Student: How does a small helical binder grip a surface that mixes greasy side chains, positive charges and exposed loop backbone?

Tutor: It has to cover the greasy parts while leaving the polar groups with partners or water. Here that surface belongs to a transcriptional repressor from the FCB group. The structures and every effect on binding come from a prediction model, not from measurement.

Student: The target sequence is MNNMKRKTRQREIIKQVFQVESRPLNPMELLGLAQSRLSGISLATVYRAIKELVETEWLITVEMPGMALYYEINLHRHHHHFFCYSCSKVFEVEGCVPVETLTPKGFLLESHEIILSGQCSACMQG

The starting binder, with two helices, is MSSDERFIRDVEKNMKSAFERQMKYMKSPEERREFEKEFEKEFVETMRELREDIRRRRRRRRRRR

In silico complex, binder last:
Amino acid sequence: MNNMKRKTRQREIIKQVFQVESRPLNPMELLGLAQSRLSGISLATVYRAIKELVETEWLITVEMPGMALYYEINLHRHHHHFFCYSCSKVFEVEGCVPVETLTPKGFLLESHEIILSGQCSACMQG
Amino acid sequence: MSSDERFIRDVEKNMKSAFERQMKYMKSPEERREFEKEFEKEFVETMRELREDIRRRRRRRRRRR
Repeated sequence: MNNMKRKTRQREIIKQVFQVESRPLNPMELLGLAQSRLSGISLATVYRAIKELVETEWLITVEMPGMALYYEINLHRHHHHFFCYSCSKVFEVEGCVPVETLTPKGFLLESHEIILSGQCSACMQG
Repeated sequence: MSSDERFIRDVEKNMKSAFERQMKYMKSPEERREFEKEFEKEFVETMRELREDIRRRRRRRRRRR
């Protein structure tokens, strides 16, 4: 397989991992999941793909306070996140919160971000 | 700071954070030393590859000008 076809295959595999997992991933999670599909994917390849996919707005960056960066597919819609302290996975939380009632009178709310924290269902069972 | 510089800093932060998390599971000083050596090798190789990729992209942009 020549370099151009290999790079295209590696990038598509990384996209497929995000599509299957449907949640924010950190680079080490992404590496492990991508390697299970195509051995020989390097960490540099993972970061190169992340850089390119963020630059084209296919991915967005998810910052967890005090933690490394996570990345997720850009769905172009409001959603929030749940961080599991036990396994360090991040999950998508759908829905709206009536944050307008928290906005001071006369203030214009332009953005908000909600991060929930606790234990995920898998970690509660273990 | 440029977007390339920020990207490299973010990679360094993510790799060091992952290293620290993994170190918590090392049981002996021997395991820690082996893991430190493997991490340093992986870190140097990854950073070298990413910096070279940035240089190649900058050379391509200059030629298109």

Each candidate is compared with the parent, the best design so far. What about phenylalanine 7 to valine with glutamate 42 to phenylalanine? In helix 1, Phe7 lies against the target's Tyr47 and Lys51; in helix 2, Glu42 touches its Leu43.

Tutor: Predicted affinity decreases sharply, and no reliable pose emerges. Losing the ring at 7 may leave a gap, but either swap could be responsible.

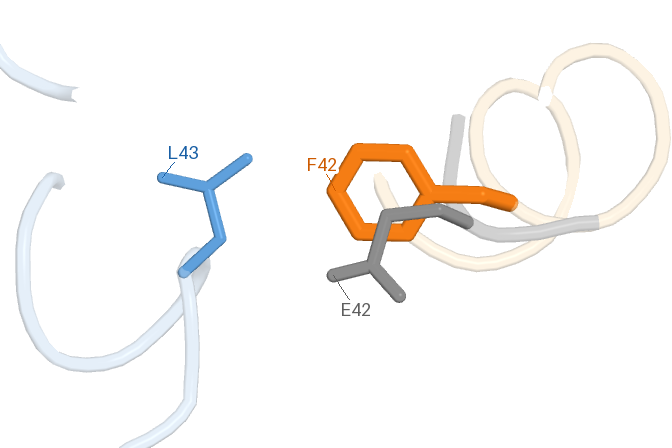
Glutamate 42 to phenylalanine, overlaid on the parent's pose near Leu43, with the old side chain gray, the new orange and target residues blue. These views use one predicted model apiece and draw its polar contacts as dashes; some don't hold up in repeat predictions, and the text doesn't count them.

Student: And leucine 50 to methionine with arginine 57 to asparagine, both in helix 2? Leu50 contacts the target's Ala44, Tyr47 and Arg48, while Arg57 pairs with its Glu55, near Lys51.

Tutor: That is far inferior by the score, with no trustworthy placement. Methionine is more flexible and asparagine cannot form a salt bridge, so both are suspects.

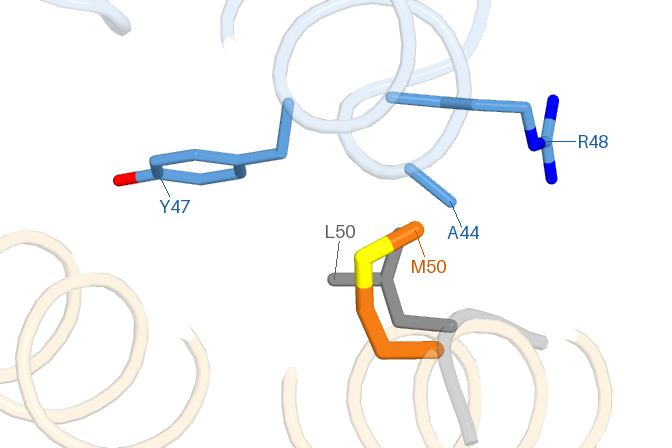
Leucine 50 to methionine, with target Ala44, Tyr47 and Arg48.

Student: Suppose phenylalanine 7 to valine comes with serine 17 to glycine? Ser17, in helix 1, only grazes the target's Ala68.

Tutor: Predicted affinity decreases steeply and the pose is uncertain. Both Val7 candidates fare poorly, suggesting this position needs bulk, though glycine may also loosen the helix.

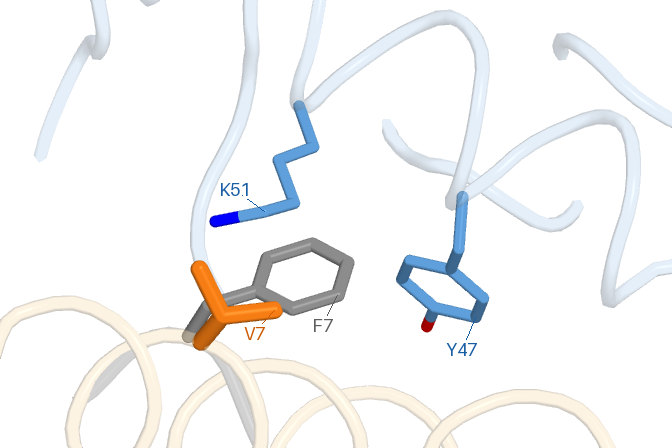
Phenylalanine 7 to valine, overlaid on the parent's pose beside target Tyr47 and Lys51.

Student: What of asparagine 14 to valine with glutamate 49 to tyrosine? Asn14, in helix 1, touches the target's Tyr47, Ala68 and Leu69 and hydrogen-bonds to Leu69's backbone. Glu49, in helix 2, meets its Ala44 and forms a salt bridge with Arg48.

Tutor: It is much inferior by the score, and the model cannot dock it confidently. Two polar interactions become impossible at once, so the cause is unclear.

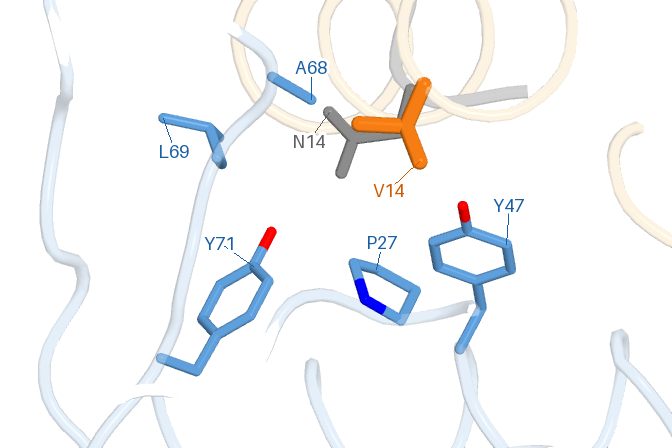
Asparagine 14 to valine, with target Tyr47, Ala68 and Leu69.

Student: How about serine 3 to threonine, where the serine just brushes the target's Lys51, plus glutamate 49 to lysine, at that Arg48 bridge?

Tutor: Predicted affinity is essentially unchanged. Thr3 finds no lasting contact, and Lys49 keeps Ala44 without the bridge, which therefore looks dispensable.

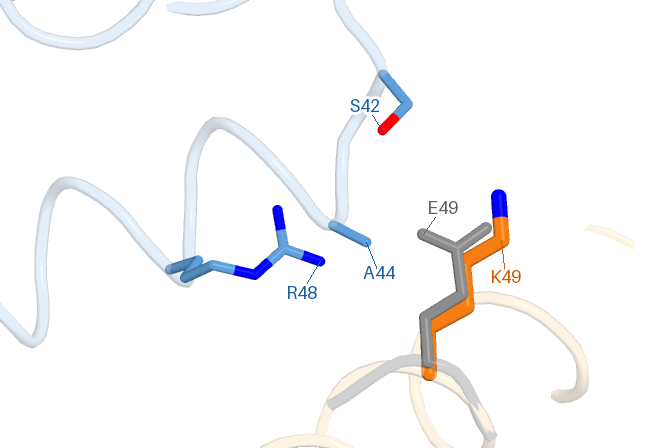
Glutamate 49 to lysine, with target Ser42, Ala44 and Arg48.

Student: And aspartate 4 to isoleucine? Early in helix 1, Asp4 pairs with the target's Lys51 but also sits near its Glu55.

Tutor: This is far inferior by the score, leaving no dependable pose. The attraction to Lys51 probably outweighs any repulsion from Glu55.

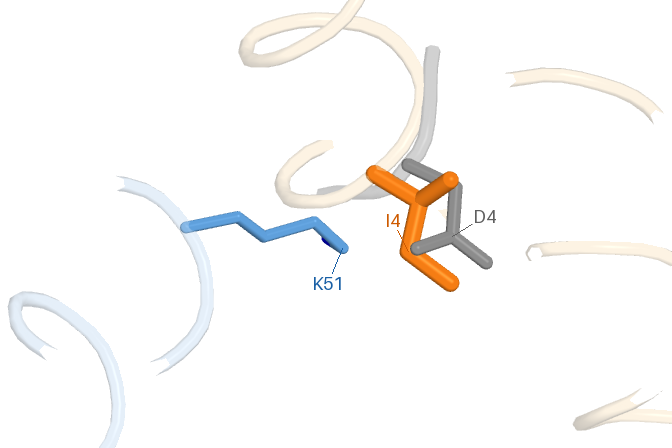
Aspartate 4 to isoleucine, overlaid on the parent's pose beside target Lys51.

Student: What about arginine 57 to tyrosine alone, at the bridge to Glu55?

Tutor: Predicted affinity decreases. Tyr57 makes no persistent target contact, so the missing charge pair is a plausible reason.

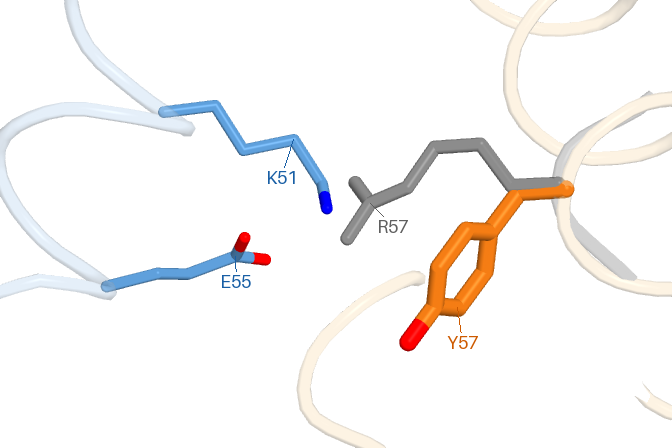
Arginine 57 to tyrosine, with target Lys51 and Glu55.

Student: Then arginine 57 to isoleucine with aspartate 10 to glutamate? Asp10, in helix 1, rests on the target's Leu69.

Tutor: The pair is inferior by the score. Glu10 retains Leu69, while Ile57 has no stable partner. That fits a role for the arginine, without isolating it.

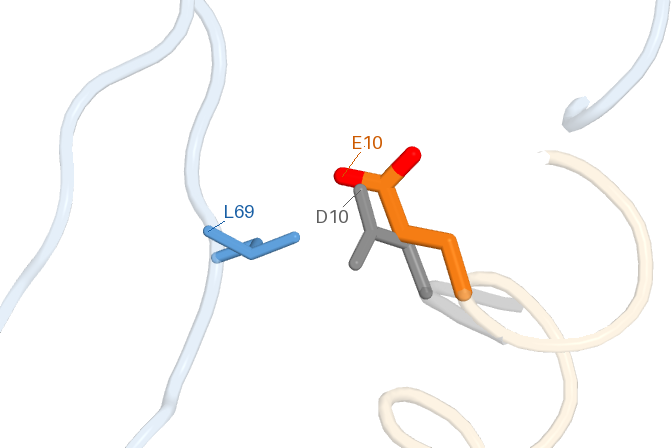
Aspartate 10 to glutamate, beside target Leu69.

Student: Consider phenylalanine 7 to tryptophan, over Tyr47 and Lys51, with tyrosine 25 to lysine. Tyr25, in helix 1, has no consistent target contact.

Tutor: Predicted affinity increases, and this becomes the parent. Trp7 keeps both neighbours and adds the target's Ile50, while Lys25 stays unengaged here. The broader ring is the likelier contributor, though the swaps are never separated.

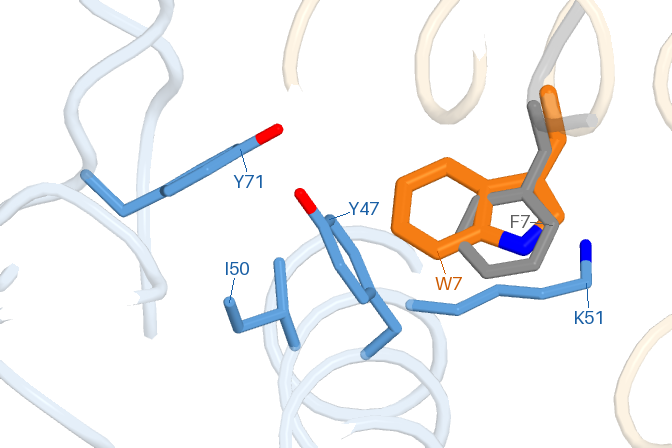
Phenylalanine 7 to tryptophan, with target Tyr47, Ile50 and Lys51.

Student: What does glutamate 42 to leucine do, where the glutamate touches Leu43?

Tutor: It is superior by the score and carries forward. Leu42 touches the same residue, and a hydrocarbon presumably suits that greasy neighbour better than a carboxylate that prefers water.

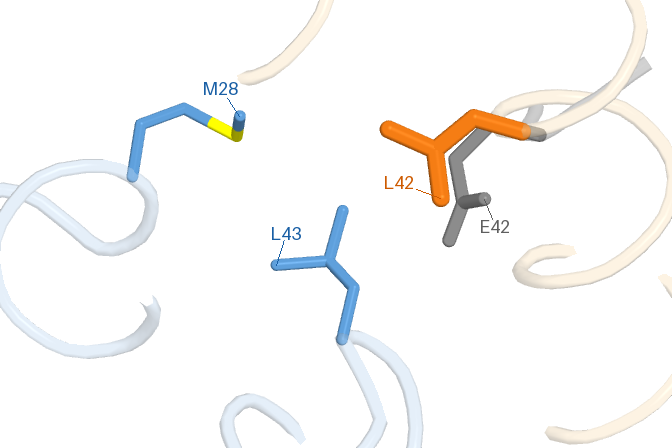
Glutamate 42 to leucine, with target Met28 and Leu43.

Student: And asparagine 14 to valine by itself? Asn14 now touches the target's Pro27 and Leu69, still bonding to the latter's backbone.

Tutor: Predicted affinity decreases. Val14 reaches Leu69 but loses Pro27 and the hydrogen bond. The loop seems to favor a polar partner, and valine also suits helices rather poorly.

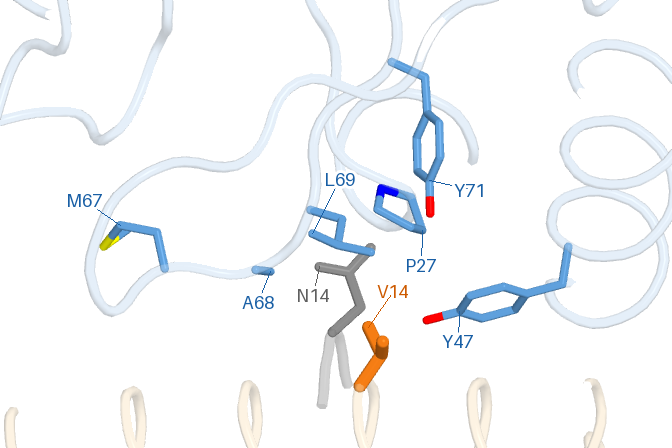
Asparagine 14 to valine, with target Pro27, Ala68 and Leu69.

Student: What about arginine 21 to glutamate? In helix 1, Arg21 only skims the target's Asn26, Ala68, Tyr70 and Ser88.

Tutor: The score is about level, so the parent stays. Glu21 meets the target's Met67, while Asn14 loses its hold on Leu69. Gain and loss may offset each other.

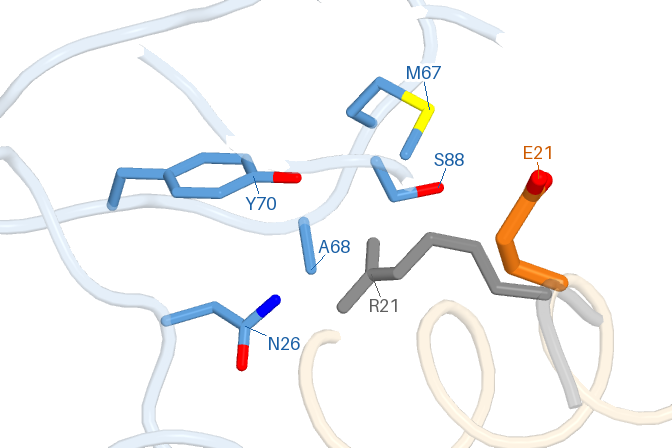
Arginine 21 to glutamate, with target Asn26, Met67 and Ala68.

Student: Suppose we take aspartate 4 to tryptophan and glutamate 49 to tyrosine, at the bridges to Lys51 and Arg48?

Tutor: Predicted affinity decreases greatly. Trp4 lies on Lys51 and Tyr49 on Ala44, but both bridges go, as does the one from the binder's Asp53 to Arg48. Either ring could be to blame.

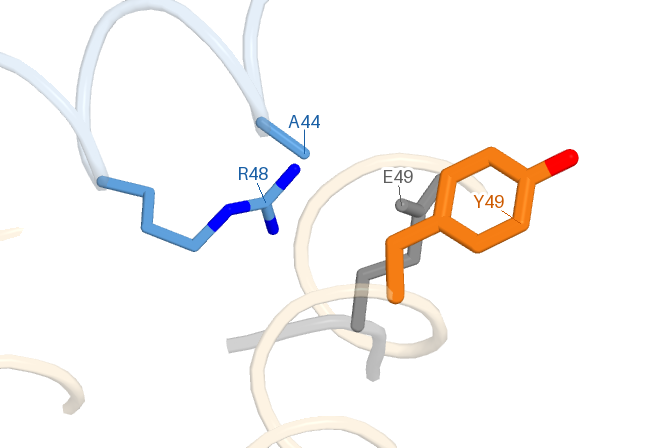
Glutamate 49 to tyrosine, with target Ala44 and Arg48.

Student: And glutamate 49 to valine alone, beside the same Ala44 and Arg48?

Tutor: Predicted affinity holds about steady, and the parent remains. Val49 keeps Ala44, again suggesting that this salt bridge is optional.

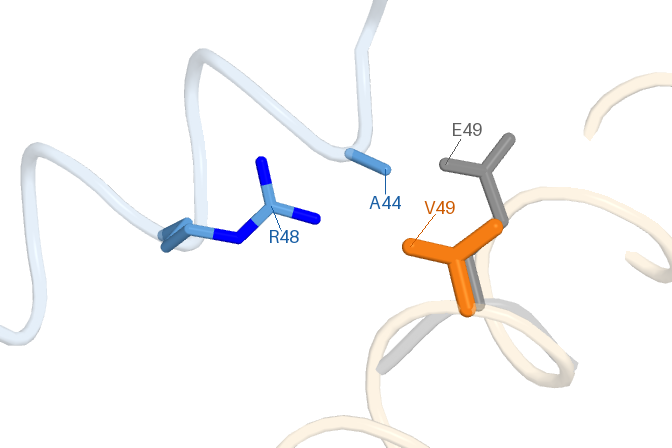
Glutamate 49 to valine, with target Ala44 and Arg48.

Student: How about asparagine 14 to glutamine with serine 17 to leucine? Asn14 bonds to Leu69's backbone, and Ser17 hardly reaches the target's Gly66 and Ala68.

Tutor: This is superior by the score and becomes the parent. Gln14 preserves the bond and touches Ala68 and Leu69, while Leu17 covers Met67 and Ala68. An amide for the backbone and a hydrocarbon for the side chains plausibly suit this loop, but the credit cannot be divided.

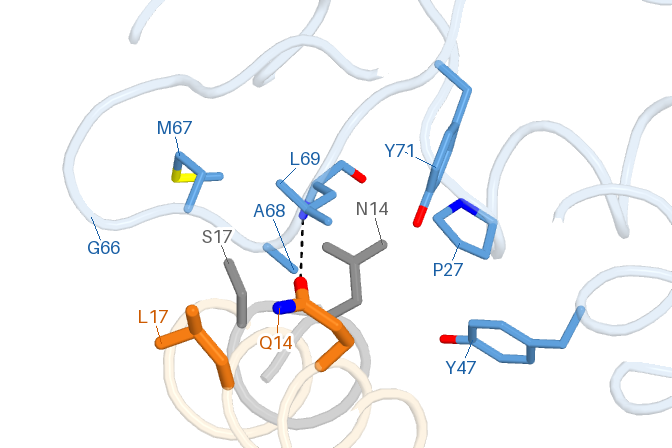
Asparagine 14 to glutamine and serine 17 to leucine, with target Met67, Ala68 and Leu69.

Student: What does arginine 21 to glutamate do in this parent, where Arg21 leans on Met67?

Tutor: Predicted affinity is much the same. Glu21 keeps Met67 and adds a hydrogen bond to Ala68's backbone. The contacts don't explain why that earns nothing.

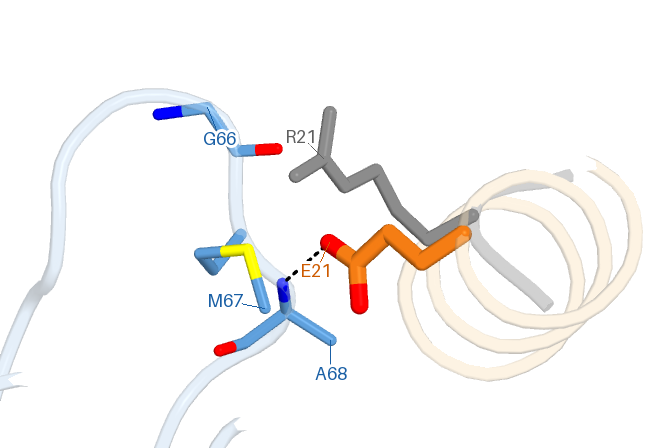
Arginine 21 to glutamate, with target Gly66, Met67 and Ala68.

Student: And arginine 21 to tryptophan, at that Met67 contact?

Tutor: It roughly ties by the score, so Arg21 stays. Trp21 touches the target's Met67, Phe83 and Tyr85 and hydrogen-bonds to Ser88. This position appears tolerant, and extra contacts need not mean stronger predicted binding.

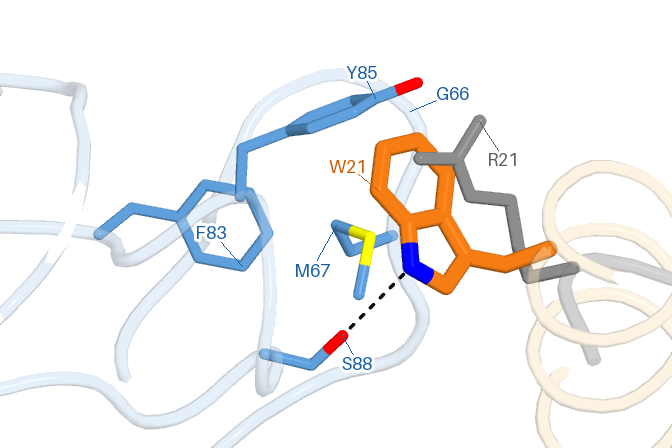
Arginine 21 to tryptophan, with target Met67, Phe83, Tyr85 and Ser88.

Student: What about glutamate 49 to phenylalanine? Glu49 now hydrogen-bonds to the target's Ser42 and touches Ala44.

Tutor: Predicted affinity decreases sharply. Phe49 sits against Ala44 and Arg48, while the binder loses the bonds from Gln14 to Leu69 and Lys25 to Ser88, and Leu42's contact with Met28. Since lysine and valine are tolerated, the ring's bulk may be shifting the binder, which would also fit both tyrosine candidates.

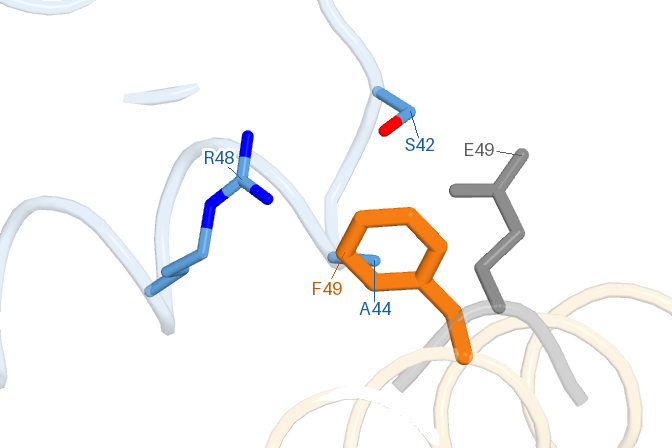
Glutamate 49 to phenylalanine, with target Ser42, Ala44 and Arg48.

Student: And arginine 21 to glutamate with glutamate 49 to serine, at the contacts with Met67 and with Ser42 and Ala44?

Tutor: The score shows no real difference. Glu21 again bonds to Ala68's backbone, and Ser49 makes only glancing contact with Ala44 and Arg48. Apparently position 49 can give up its Ser42 bond too.

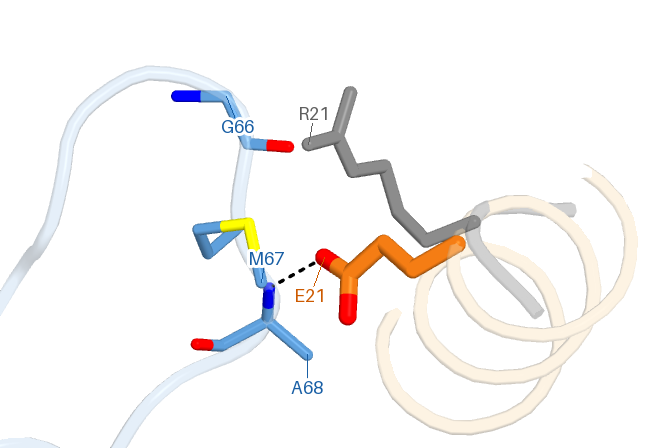
Arginine 21 to glutamate, with target Gly66, Met67 and Ala68.

Student: Which design is best overall?

Tutor: The parent carrying Trp7, Gln14, Leu17, Lys25 and Leu42, which is far superior to the start by the score and has a confidently predicted interface.

Its sequence is MSSDERWIRDVEKQMKLAFERQMKKMKSPEERREFEKEFEKLFVETMRELREDIRRRRRRRRRRR

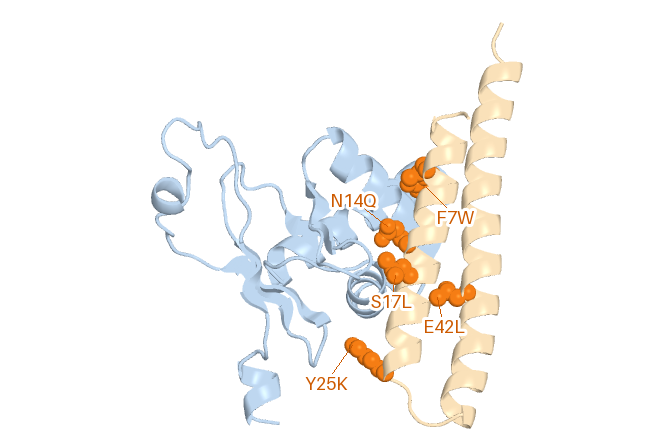
The final complex, with the target pale blue, the binder pale orange and side chains that differ from the start as orange spheres.

Student: So what does this target want from a binder?

Tutor: The predictions favor a large aromatic at binder position 7, against the target's Tyr47, Arg48 and Lys51, and leucine at 42, against Met28 and Leu43. Along the target's loop, they favor an amide at 14 that bonds to Leu69's backbone, together with leucine at 17 over Met67 and Ala68.

The binder's Val11, Met15, Thr46 and Leu50 complete the packing around Leu43, Ala44 and Tyr47, and Asp53 pairs with Arg48, though none is varied alone. Position 21 accepts quite different side chains, and 49 accepts several non-aromatic ones.

The predictions argue against aromatics at 49, valine at 14 and probably valine at 7. They also favor keeping Asp4 and Arg57, whose replacement is costly in earlier parents, although neither holds a steady contact in the final model.